Biochemist: The target is a RiboL-PSP-HEPN domain-containing protein: MSKLAMLELCGWIEVSMDDCILRASIRVLKDEGNRRRLEEKVLRNYGFEYERHFKSMMIQVFGLWGFGKIFRSVDATIAARFSSELGRLKTKRNTLAHTYTPGVTEEYDAPSAALGSFAIVKSGLQAYDSAIRKHF

The starting binder is a nanobody, numbered sequentially along its chain: QVQLVESGGGLVQAGGSLRLSCAASGSTSNLQTMGWYRQAPGKQREVVATSFRGGSTAYADSVKGRFTISRDNDKNTVDLQMNNLKPEDTADYYCRALVQLSPRKKEFYWGQGTQVTVSS

Predicted complex (target, then binder):
């Protein structure tokens, strides 16, 4: 996969992560003021780190107890792959930004590697979304 | 910049139907979410339905089963089919879009609104 395709994948992850959080907020937060405050955090969220972005936002929607219930409901292997892959992709994106001149790349991920990363992240987001619907 | 224009509001009897439409124009290549909000007199603006880029949707509990949001990404429109309308659905209805302005900047844009009145 080219540098451009990697950047497109990262953008998709960011948008899809935002969407998961926004969808949860409509389901769970009944106070419009609280939901608006969450949305302001989404407006400032321009990353896809598990701890800093996804988990932090989930805890704001559900609280520590609510997120704990959701997390235990998600398949442990899916959750572990999800958080690990987000970290790997963050590192890969940062390396591309700091090491390469625009338009010149010496390293390409194979198309199957990019499809694998997409599948891992999509599966994680779907599992969290399913757990949210099951318990809330 | 993005502009949102709503249409389709009006007066309808309880049990009736209306279809609202919202068209986005301007810098629309990076629309993320599009959705509908409403504000009844004396109340806070509240979410009605949201359509996400990947095709998923979310609805407020009060409208589930009666309202259907649909989105056409080619035309940059979002519609709200409102069935079995009740007097409590009377409100100004607003289109909202979340737009990615740059890699690190997102913004909400609002339409001017369209009035829906449901008489009993």
């Amino acid at each position: 996969m080219s540098k451009l395709a990697m950047l497109e994948l990262c953008g998709w992850i960011e948008v899809s992560m935002d969407d998961c959080i926004l969808r949860a907020s409509i389901r769970v937060l009944k106070d419009e003021g609280n939901r608006r405050r969450l949305e302001e955090k989404v407006l400032r969220n321009y990353g896809f780190e598990y701890e800093r972005h996804f988990k932090s936002m989930m805890i704001q929607v559900f609280g520590l107890w609510g997120f704990g219930k959701i997390f235990r409901s998600v398949d442990a292997t899916i959750a572990a792959r999800f958080s690990s892959e987000l970290g790997r992709l963050k590192t890969k994106r940062n390396t591309l930004a700091h090491t390469y001149t625009p338009g010149v790349t010496e390293e390409y991920d194979a198309p199957s590697a990019a499809l694998g990363s997409f599948a891992i992240v999509k599966s994680g987001l779907q599992a969290y979304d399913s757990a949210i619907r099951k318990h809330f | 910049q993005v502009q949102l224009v709503e249409s389709g509001g009006g007066l309808v009897q309880a049990g009736g139907s209306l279809r609202l439409s919202c068209a986005a124009s301007g810098s629309t290549s990076n629309l993320q979410t599009m959705g509908w909000y409403r504000q009844a007199p004396g109340k806070q603006r509240e979410v009605v339905a949201t359509s996400f880029r990947g095709g998923s949707t979310a609805y407020a509990d009060s409208v589930k089963g009666r309202f259907t949001i649909s989105r056409d990404n080619d035309k940059n429109t979002v519609d709200l089919q409102m069935n079995n309308l009740k007097p409590e659905d009377t409100a100004d209805y607003y289109c909202r879009a979340l737009v990615q302005l740059s890699p690190r900047k997102k913004e909400f844009y609002w339409g001017q609104g369209t009035q829906v009145t449901v008489s009993s």

Structural biologist: The structures are computed, so every effect on binding is a prediction rather than a measurement.

Biochemist: The first trial pairs L98F and K106R in the binder's CDR3. L98 grazes target L22 and L43, while K106 forms a salt bridge with target D18, hydrogen-bonds to the target backbone at V42 and N45, and rests against L43. Could the pair weaken the interaction?

Structural biologist: Yes, it is predicted to weaken it greatly, leaving no reliable binding pose. Arginine keeps the charge but may not fit where lysine's compact tip does, although either mutation could be responsible.

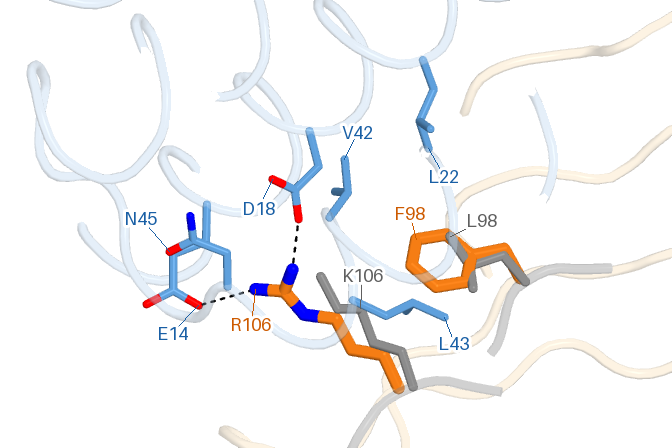
Binder K106R and L98F near target D18, L22, V42, L43 and N45, with old side chains gray, new ones orange and target residues blue. These views use one predicted model apiece and draw its polar contacts as dashes; the description keeps to bonds found in a majority of the models.

Biochemist: In CDR2, binder F52 lies against target D19, L22 and R23, and binder R53 against target V15. What is the expected outcome of F52Y with R53Y, relative to the running best?

Structural biologist: Likely much impaired, with no dependable placement on the target. An added hydroxyl at 52 might be hard to bury, but this trial cannot separate the two tyrosines.

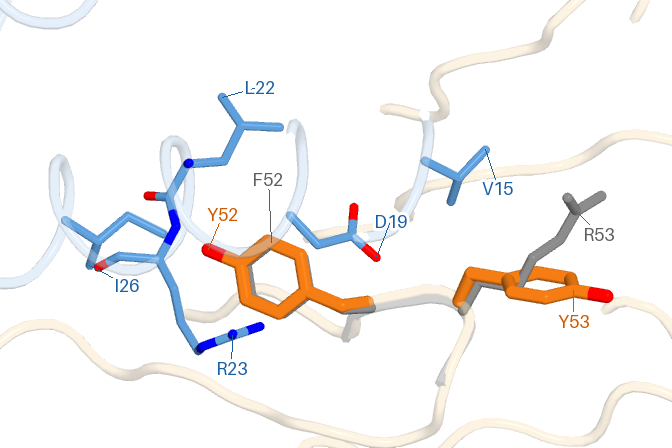
Binder F52Y and R53Y, overlaid on the earlier pose, near target V15, D19, L22 and R23.

Biochemist: Binder F108, in CDR3, sits against target E39 and L43. If we swap in F108N, does the binder hold on any differently?

Structural biologist: Yes, it is predicted to lose much of its hold, and no clear pose emerges. A small polar amide probably cannot replace the ring's broad contact with the leucine and the glutamate's carbon chain.

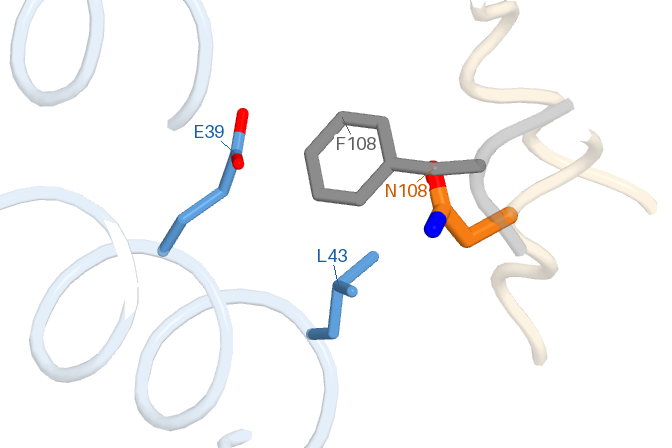
Binder F108N beside target E39 and L43.

Biochemist: Binder T57 in CDR2 only brushes target R23, as binder E107 in CDR3 does target L43. Does T57S with E107Y cost us anything?

Structural biologist: Yes, a great deal of predicted binding is lost, and the pose becomes uncertain. Such faint contacts don't explain a loss this large.

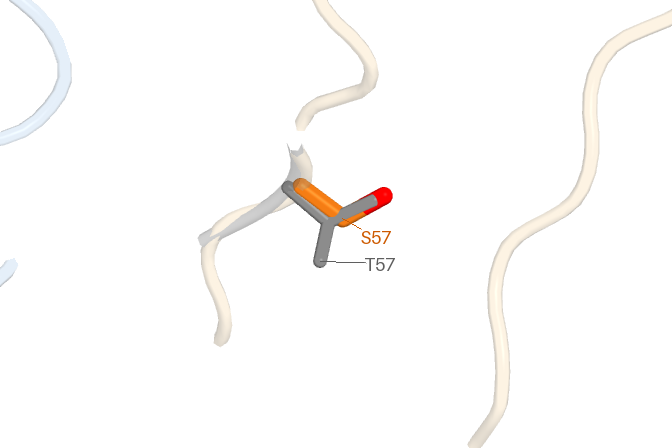
Binder T57S, overlaid on the earlier pose, with no target residue near enough to draw.

Biochemist: Binder R96, in CDR3, forms a salt bridge with target E39. Does R96H undermine what the running best already does well?

Structural biologist: Yes, severely, according to the prediction, which offers no trustworthy pose. Histidine is shorter and mostly uncharged at neutral pH, so it probably cannot sustain that ion pair.

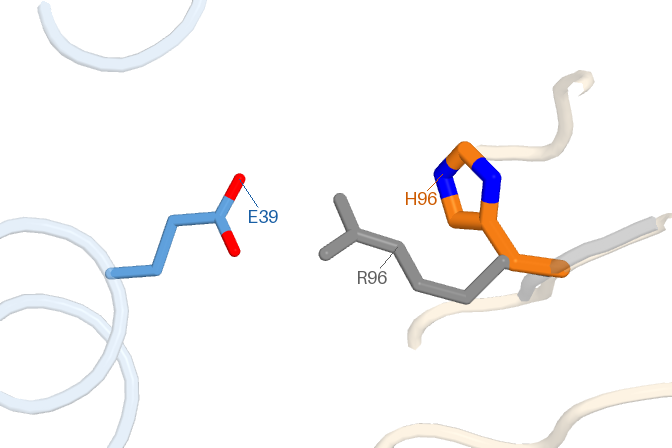
Binder R96H, overlaid on the earlier pose, near target E39.

Biochemist: If you tried L98G alone, removing the side chain that skims target L22 and L43, what would you anticipate?

Structural biologist: A steep decline in modelled binding, without a settled pose. Leucine may fill space or support CDR3 despite its light contact, whereas glycine would leave a gap and loosen the backbone.

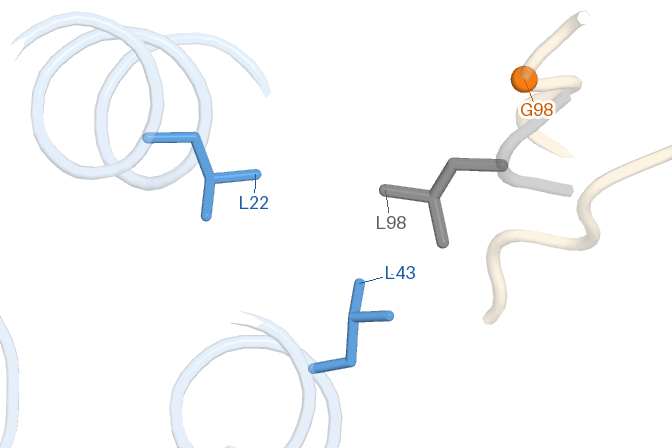
Binder L98G beside target L22 and L43.

Biochemist: F52K replaces the binder's ring against target D19, L22 and R23 with lysine. Could that weaken the interaction?

Structural biologist: Yes, it is expected to be far weaker, and the binder cannot be placed with confidence. Lysine could in principle pair with target D19, but it gives up a flat hydrophobic face and may be repelled by target R23.

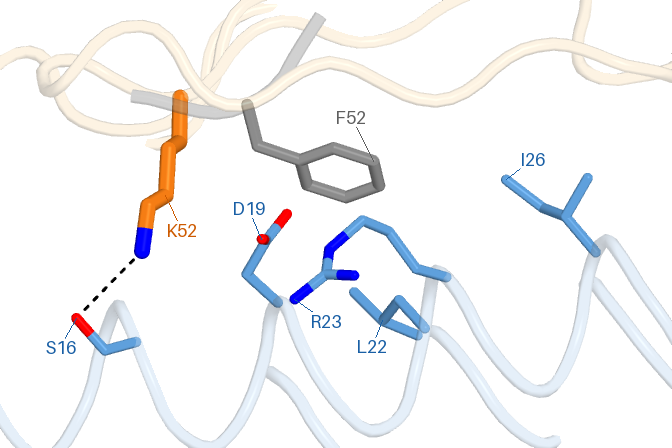
Binder F52K among target D19, L22, R23 and I26.

Biochemist: Next door, binder R53 leans on target V15. How should R53S compare with the running best?

Structural biologist: Predicted binding improves. Binder S53 hydrogen-bonds to target D19, suggesting that a short polar residue suits this spot better than a long, flexible arginine. R53S is carried forward into the running best.

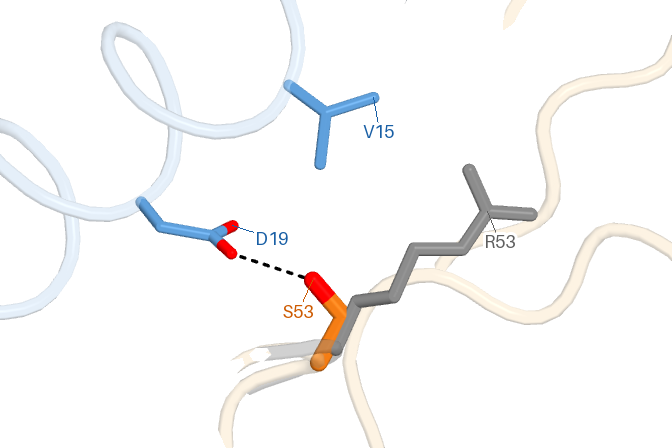
Binder R53S beside target V15 and D19.

Biochemist: Binder L98 still makes only glancing contact with target L22 and L43. With L98W swapped in, does the binder hold on any differently?

Structural biologist: Yes, its computed hold is far poorer, with no convincing pose. Since both glycine and tryptophan fare badly, I infer that the space suits something of leucine's size.

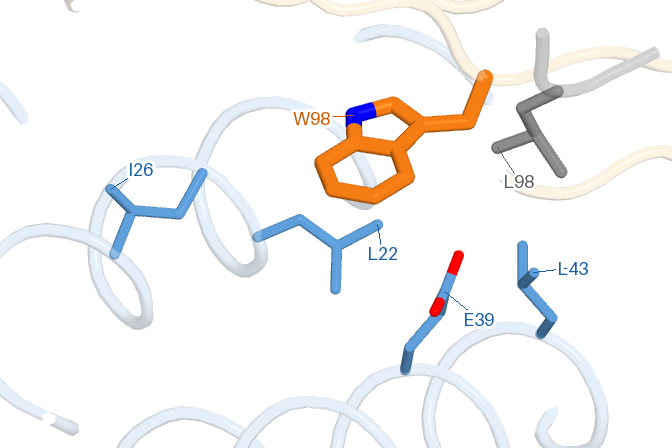
Binder L98W among target L22, I26, E39 and L43.

Biochemist: In CDR3, binder R104 rests on target Y46 and makes a backbone hydrogen bond to it. Binder K106 still engages target D18, V42, L43 and N45. Does R104L with K106N cost us any binding?

Structural biologist: Yes, the predicted cost is heavy, and no pose is reliable. Asparagine lacks lysine's reach and charge, which could undo that network, though R104L may contribute too.

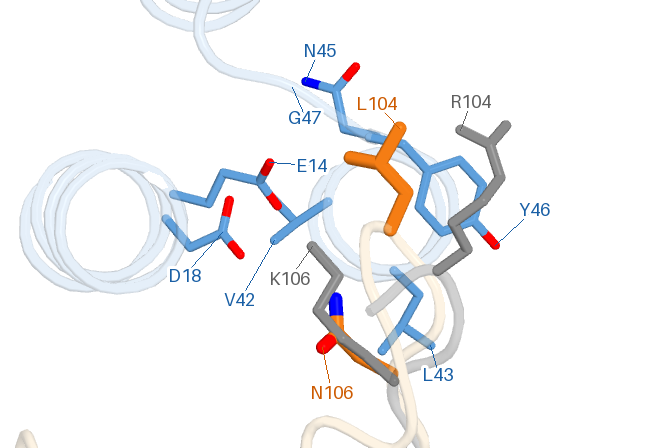
Binder K106N and R104L, overlaid on the earlier pose, near target D18, V42, L43, N45 and Y46.

Biochemist: Binder T33 in CDR1 lightly touches target D19 and L22, and binder F108 covers target E39 and L43. Does T33I with F108M undermine the running best?

Structural biologist: Yes, predicted binding falls sharply. I33 keeps the same faint contacts, while M108 merely brushes target E39. Binder L98 now presses on target L43, but binder Y37 loses a hydrogen bond to target E39, and binder K106 loses its bonds to the target backbone. The ring may help position these neighbours, though T33I could share the blame.

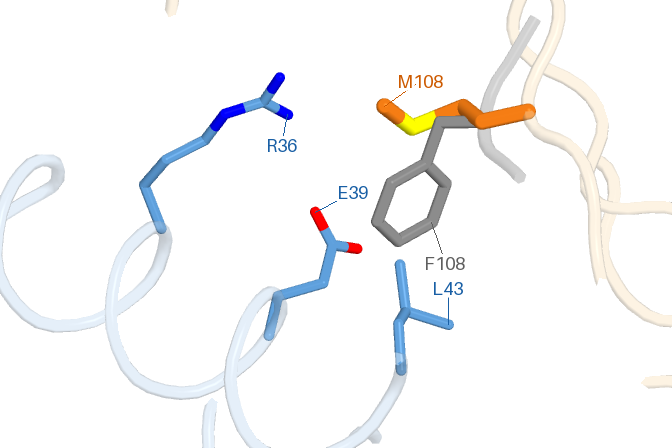
Binder F108M near target R36, E39 and L43.

Biochemist: Binder E107 hardly reaches target L43. What would you anticipate from E107M?

Structural biologist: A large decline in predicted binding. Methionine touches that leucine just as lightly, but the pose shifts, and the binder's framework V47 loses contact with target R35. The local contacts don't explain the shift.

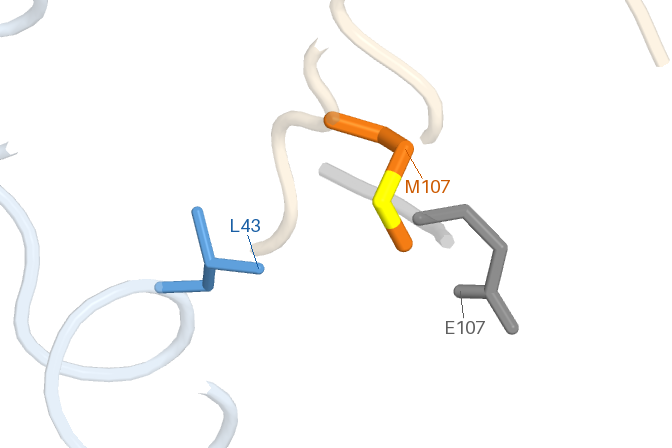
Binder E107M beside target L43.

Biochemist: F108A trims the binder's ring over target E39 and L43 to a methyl group. Could this weaken the interaction?

Structural biologist: Yes, the predicted weakening is large. A108 makes no lasting target contact. Again binder L98 settles against target L43, while binder K106 lets go of the target backbone at V42 and N45. Seeing this with a single mutation supports the idea that the ring steadies nearby CDR3 contacts.

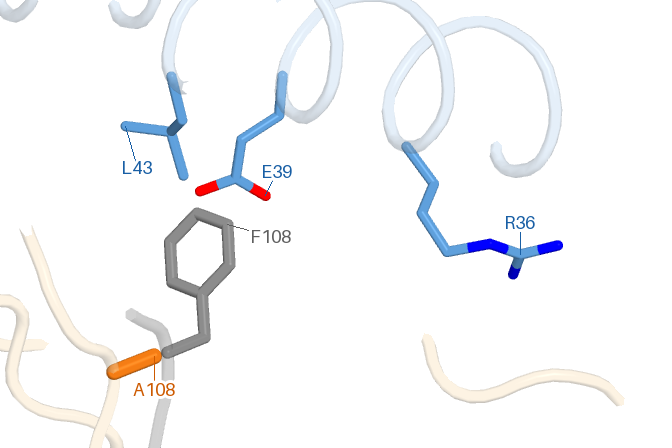
Binder F108A near target R36, E39 and L43.

Biochemist: F52Q puts a neutral amide where the binder's ring meets target D19, L22 and R23. What is the expected outcome against the running best?

Structural biologist: Likely far worse, with the pose unresolved. Both lysine and glutamine suffer here, which points to the missing aromatic surface more than to charge.

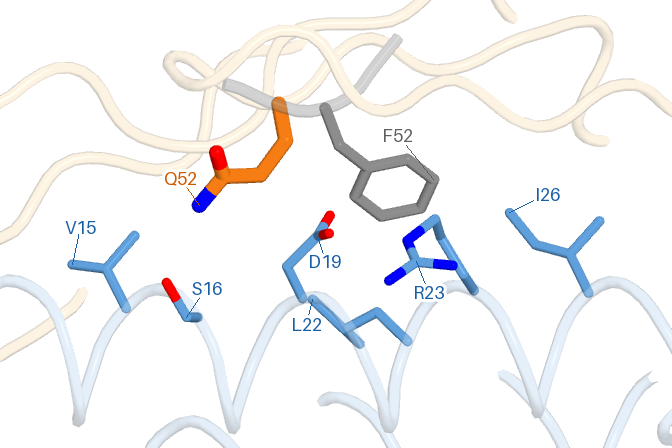
Binder F52Q among target D19, L22, R23 and I26.

Biochemist: In the running best, Q32 in CDR1 touches target V15 and hydrogen-bonds to target D19, while G54 in CDR2 has no consistent contact. If we swap in Q32R and G54D, does the hold change?

Structural biologist: Yes, the binder is predicted to hold on better. R32 lies along target V15 and D18 and forms a salt bridge with D18. That plausibly outweighs two apparent drawbacks: binder D54 sits near the similarly charged target D19, and binder S53 loses a hydrogen bond to that aspartate. Neither mutation is tested alone, so the credit is uncertain. Both join R53S in the running best.

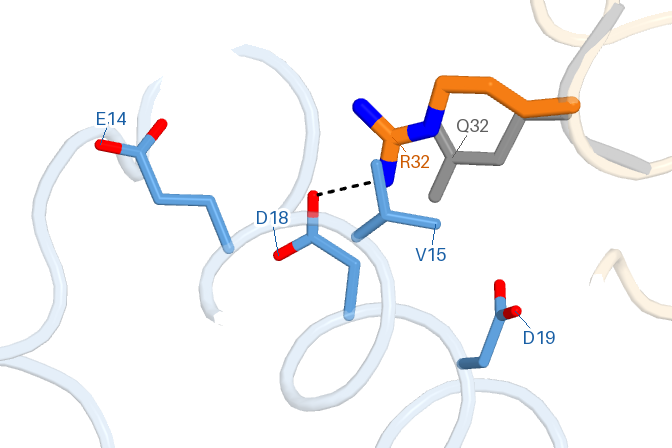
Binder Q32R near target E14, V15, D18 and D19.

Biochemist: Binder R96 pairs with target E39, and binder F108 contacts target E39 and L43. Does R96S with F108L cost us anything?

Structural biologist: Yes, much predicted binding is lost. S96 has no stable target contact, and L108 retains only target L43. New hydrogen bonds, from binder T33 and S53 to target D19 and from binder Q44 to target R36, don't compensate. Losing both contacts with target E39 is a plausible cause.

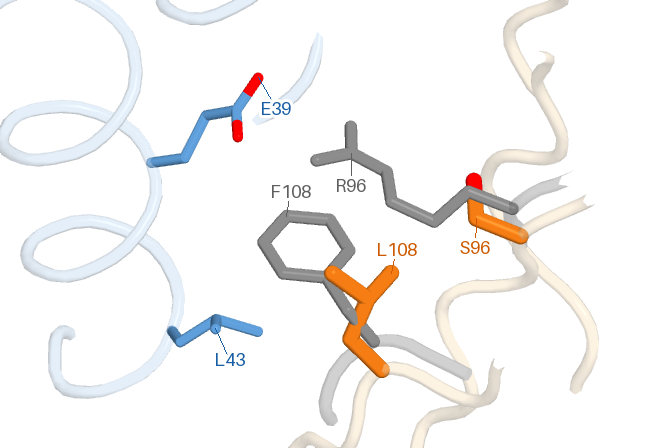
Binder F108L and R96S beside target E39 and L43.

Biochemist: E107W puts a bulky ring where the binder's glutamate just grazes target L43. Does it undermine the running best?

Structural biologist: Yes, modelled binding is worse, and W107 finds no steady partner on the target. The contacts offer little explanation. Every replacement tried here removes a negative charge, so glutamate may help the loop indirectly.

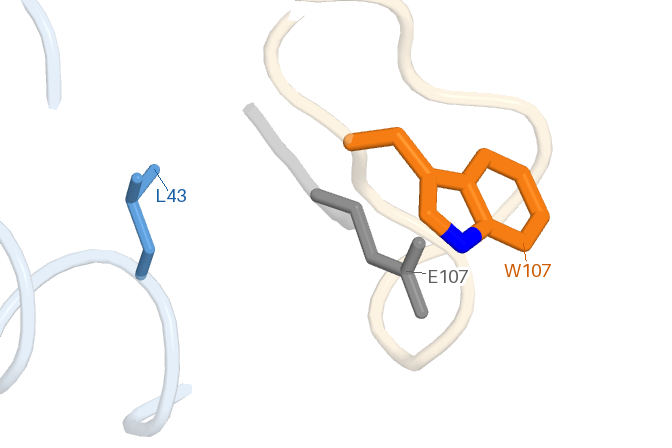
Binder E107W beside target L43.

Biochemist: Binder T50, in CDR2, rests against target I26. What would you anticipate from T50M?

Structural biologist: Essentially no change in predicted binding. Methionine contacts the same isoleucine, and its extra length apparently adds little. The running best keeps threonine.

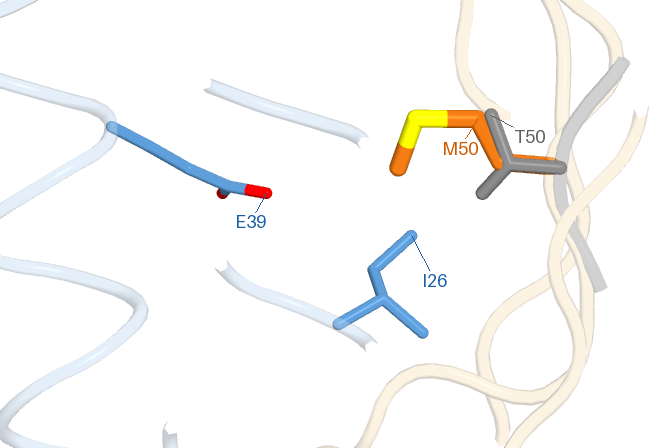
Binder T50M near target I26 and E39.

Biochemist: Which design is best overall?

Structural biologist: The one carrying Q32R, R53S and G54D, which has a confidently modelled interface and is predicted to bind far better than the start: QVQLVESGGGLVQAGGSLRLSCAASGSTSNLRTMGWYRQAPGKQREVVATSFSDGSTAYADSVKGRFTISRDNDKNTVDLQMNNLKPEDTADYYCRALVQLSPRKKEFYWGQGTQVTVSS

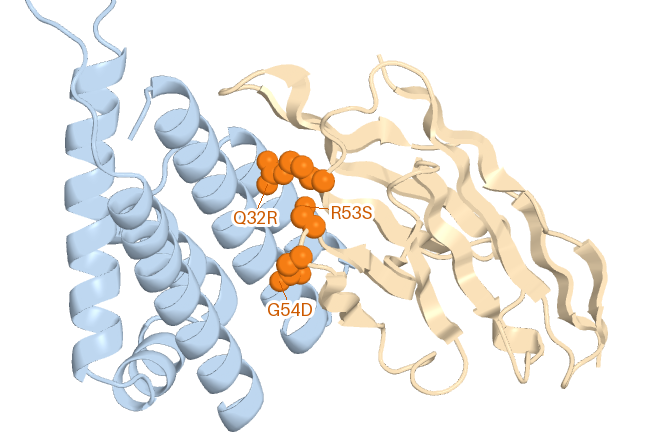
The whole final complex, with the target pale blue, the binder pale orange and the side chains changed by Q32R, R53S and G54D as orange spheres.

Biochemist: So what does this target want from a binder?

Structural biologist: The predictions favor positive side chains placed to reach the acids on a mostly helical surface: binder R32 and K106 at target D18, and binder R96 at target E39. That lysine also ties CDR3 to the target backbone. They favor phenylalanine at binder 52, against target D19, L22 and R23, and at binder 108, against target E39 and L43. Binder 53 does better with a small hydrogen-bonding serine than with arginine, while binder 50 accepts threonine or methionine.

The binder's framework also takes part, although no trial tests it: Y37 bonds to target E39, V47 meets target I26 and R35, and D61 pairs with target K30.

The predictions argue against replacing either phenylalanine or giving up the salt bridges of binder R96 and K106. They also warn against treating light contact as freedom to mutate, since every variant that changes binder L98 or E107 fares worse.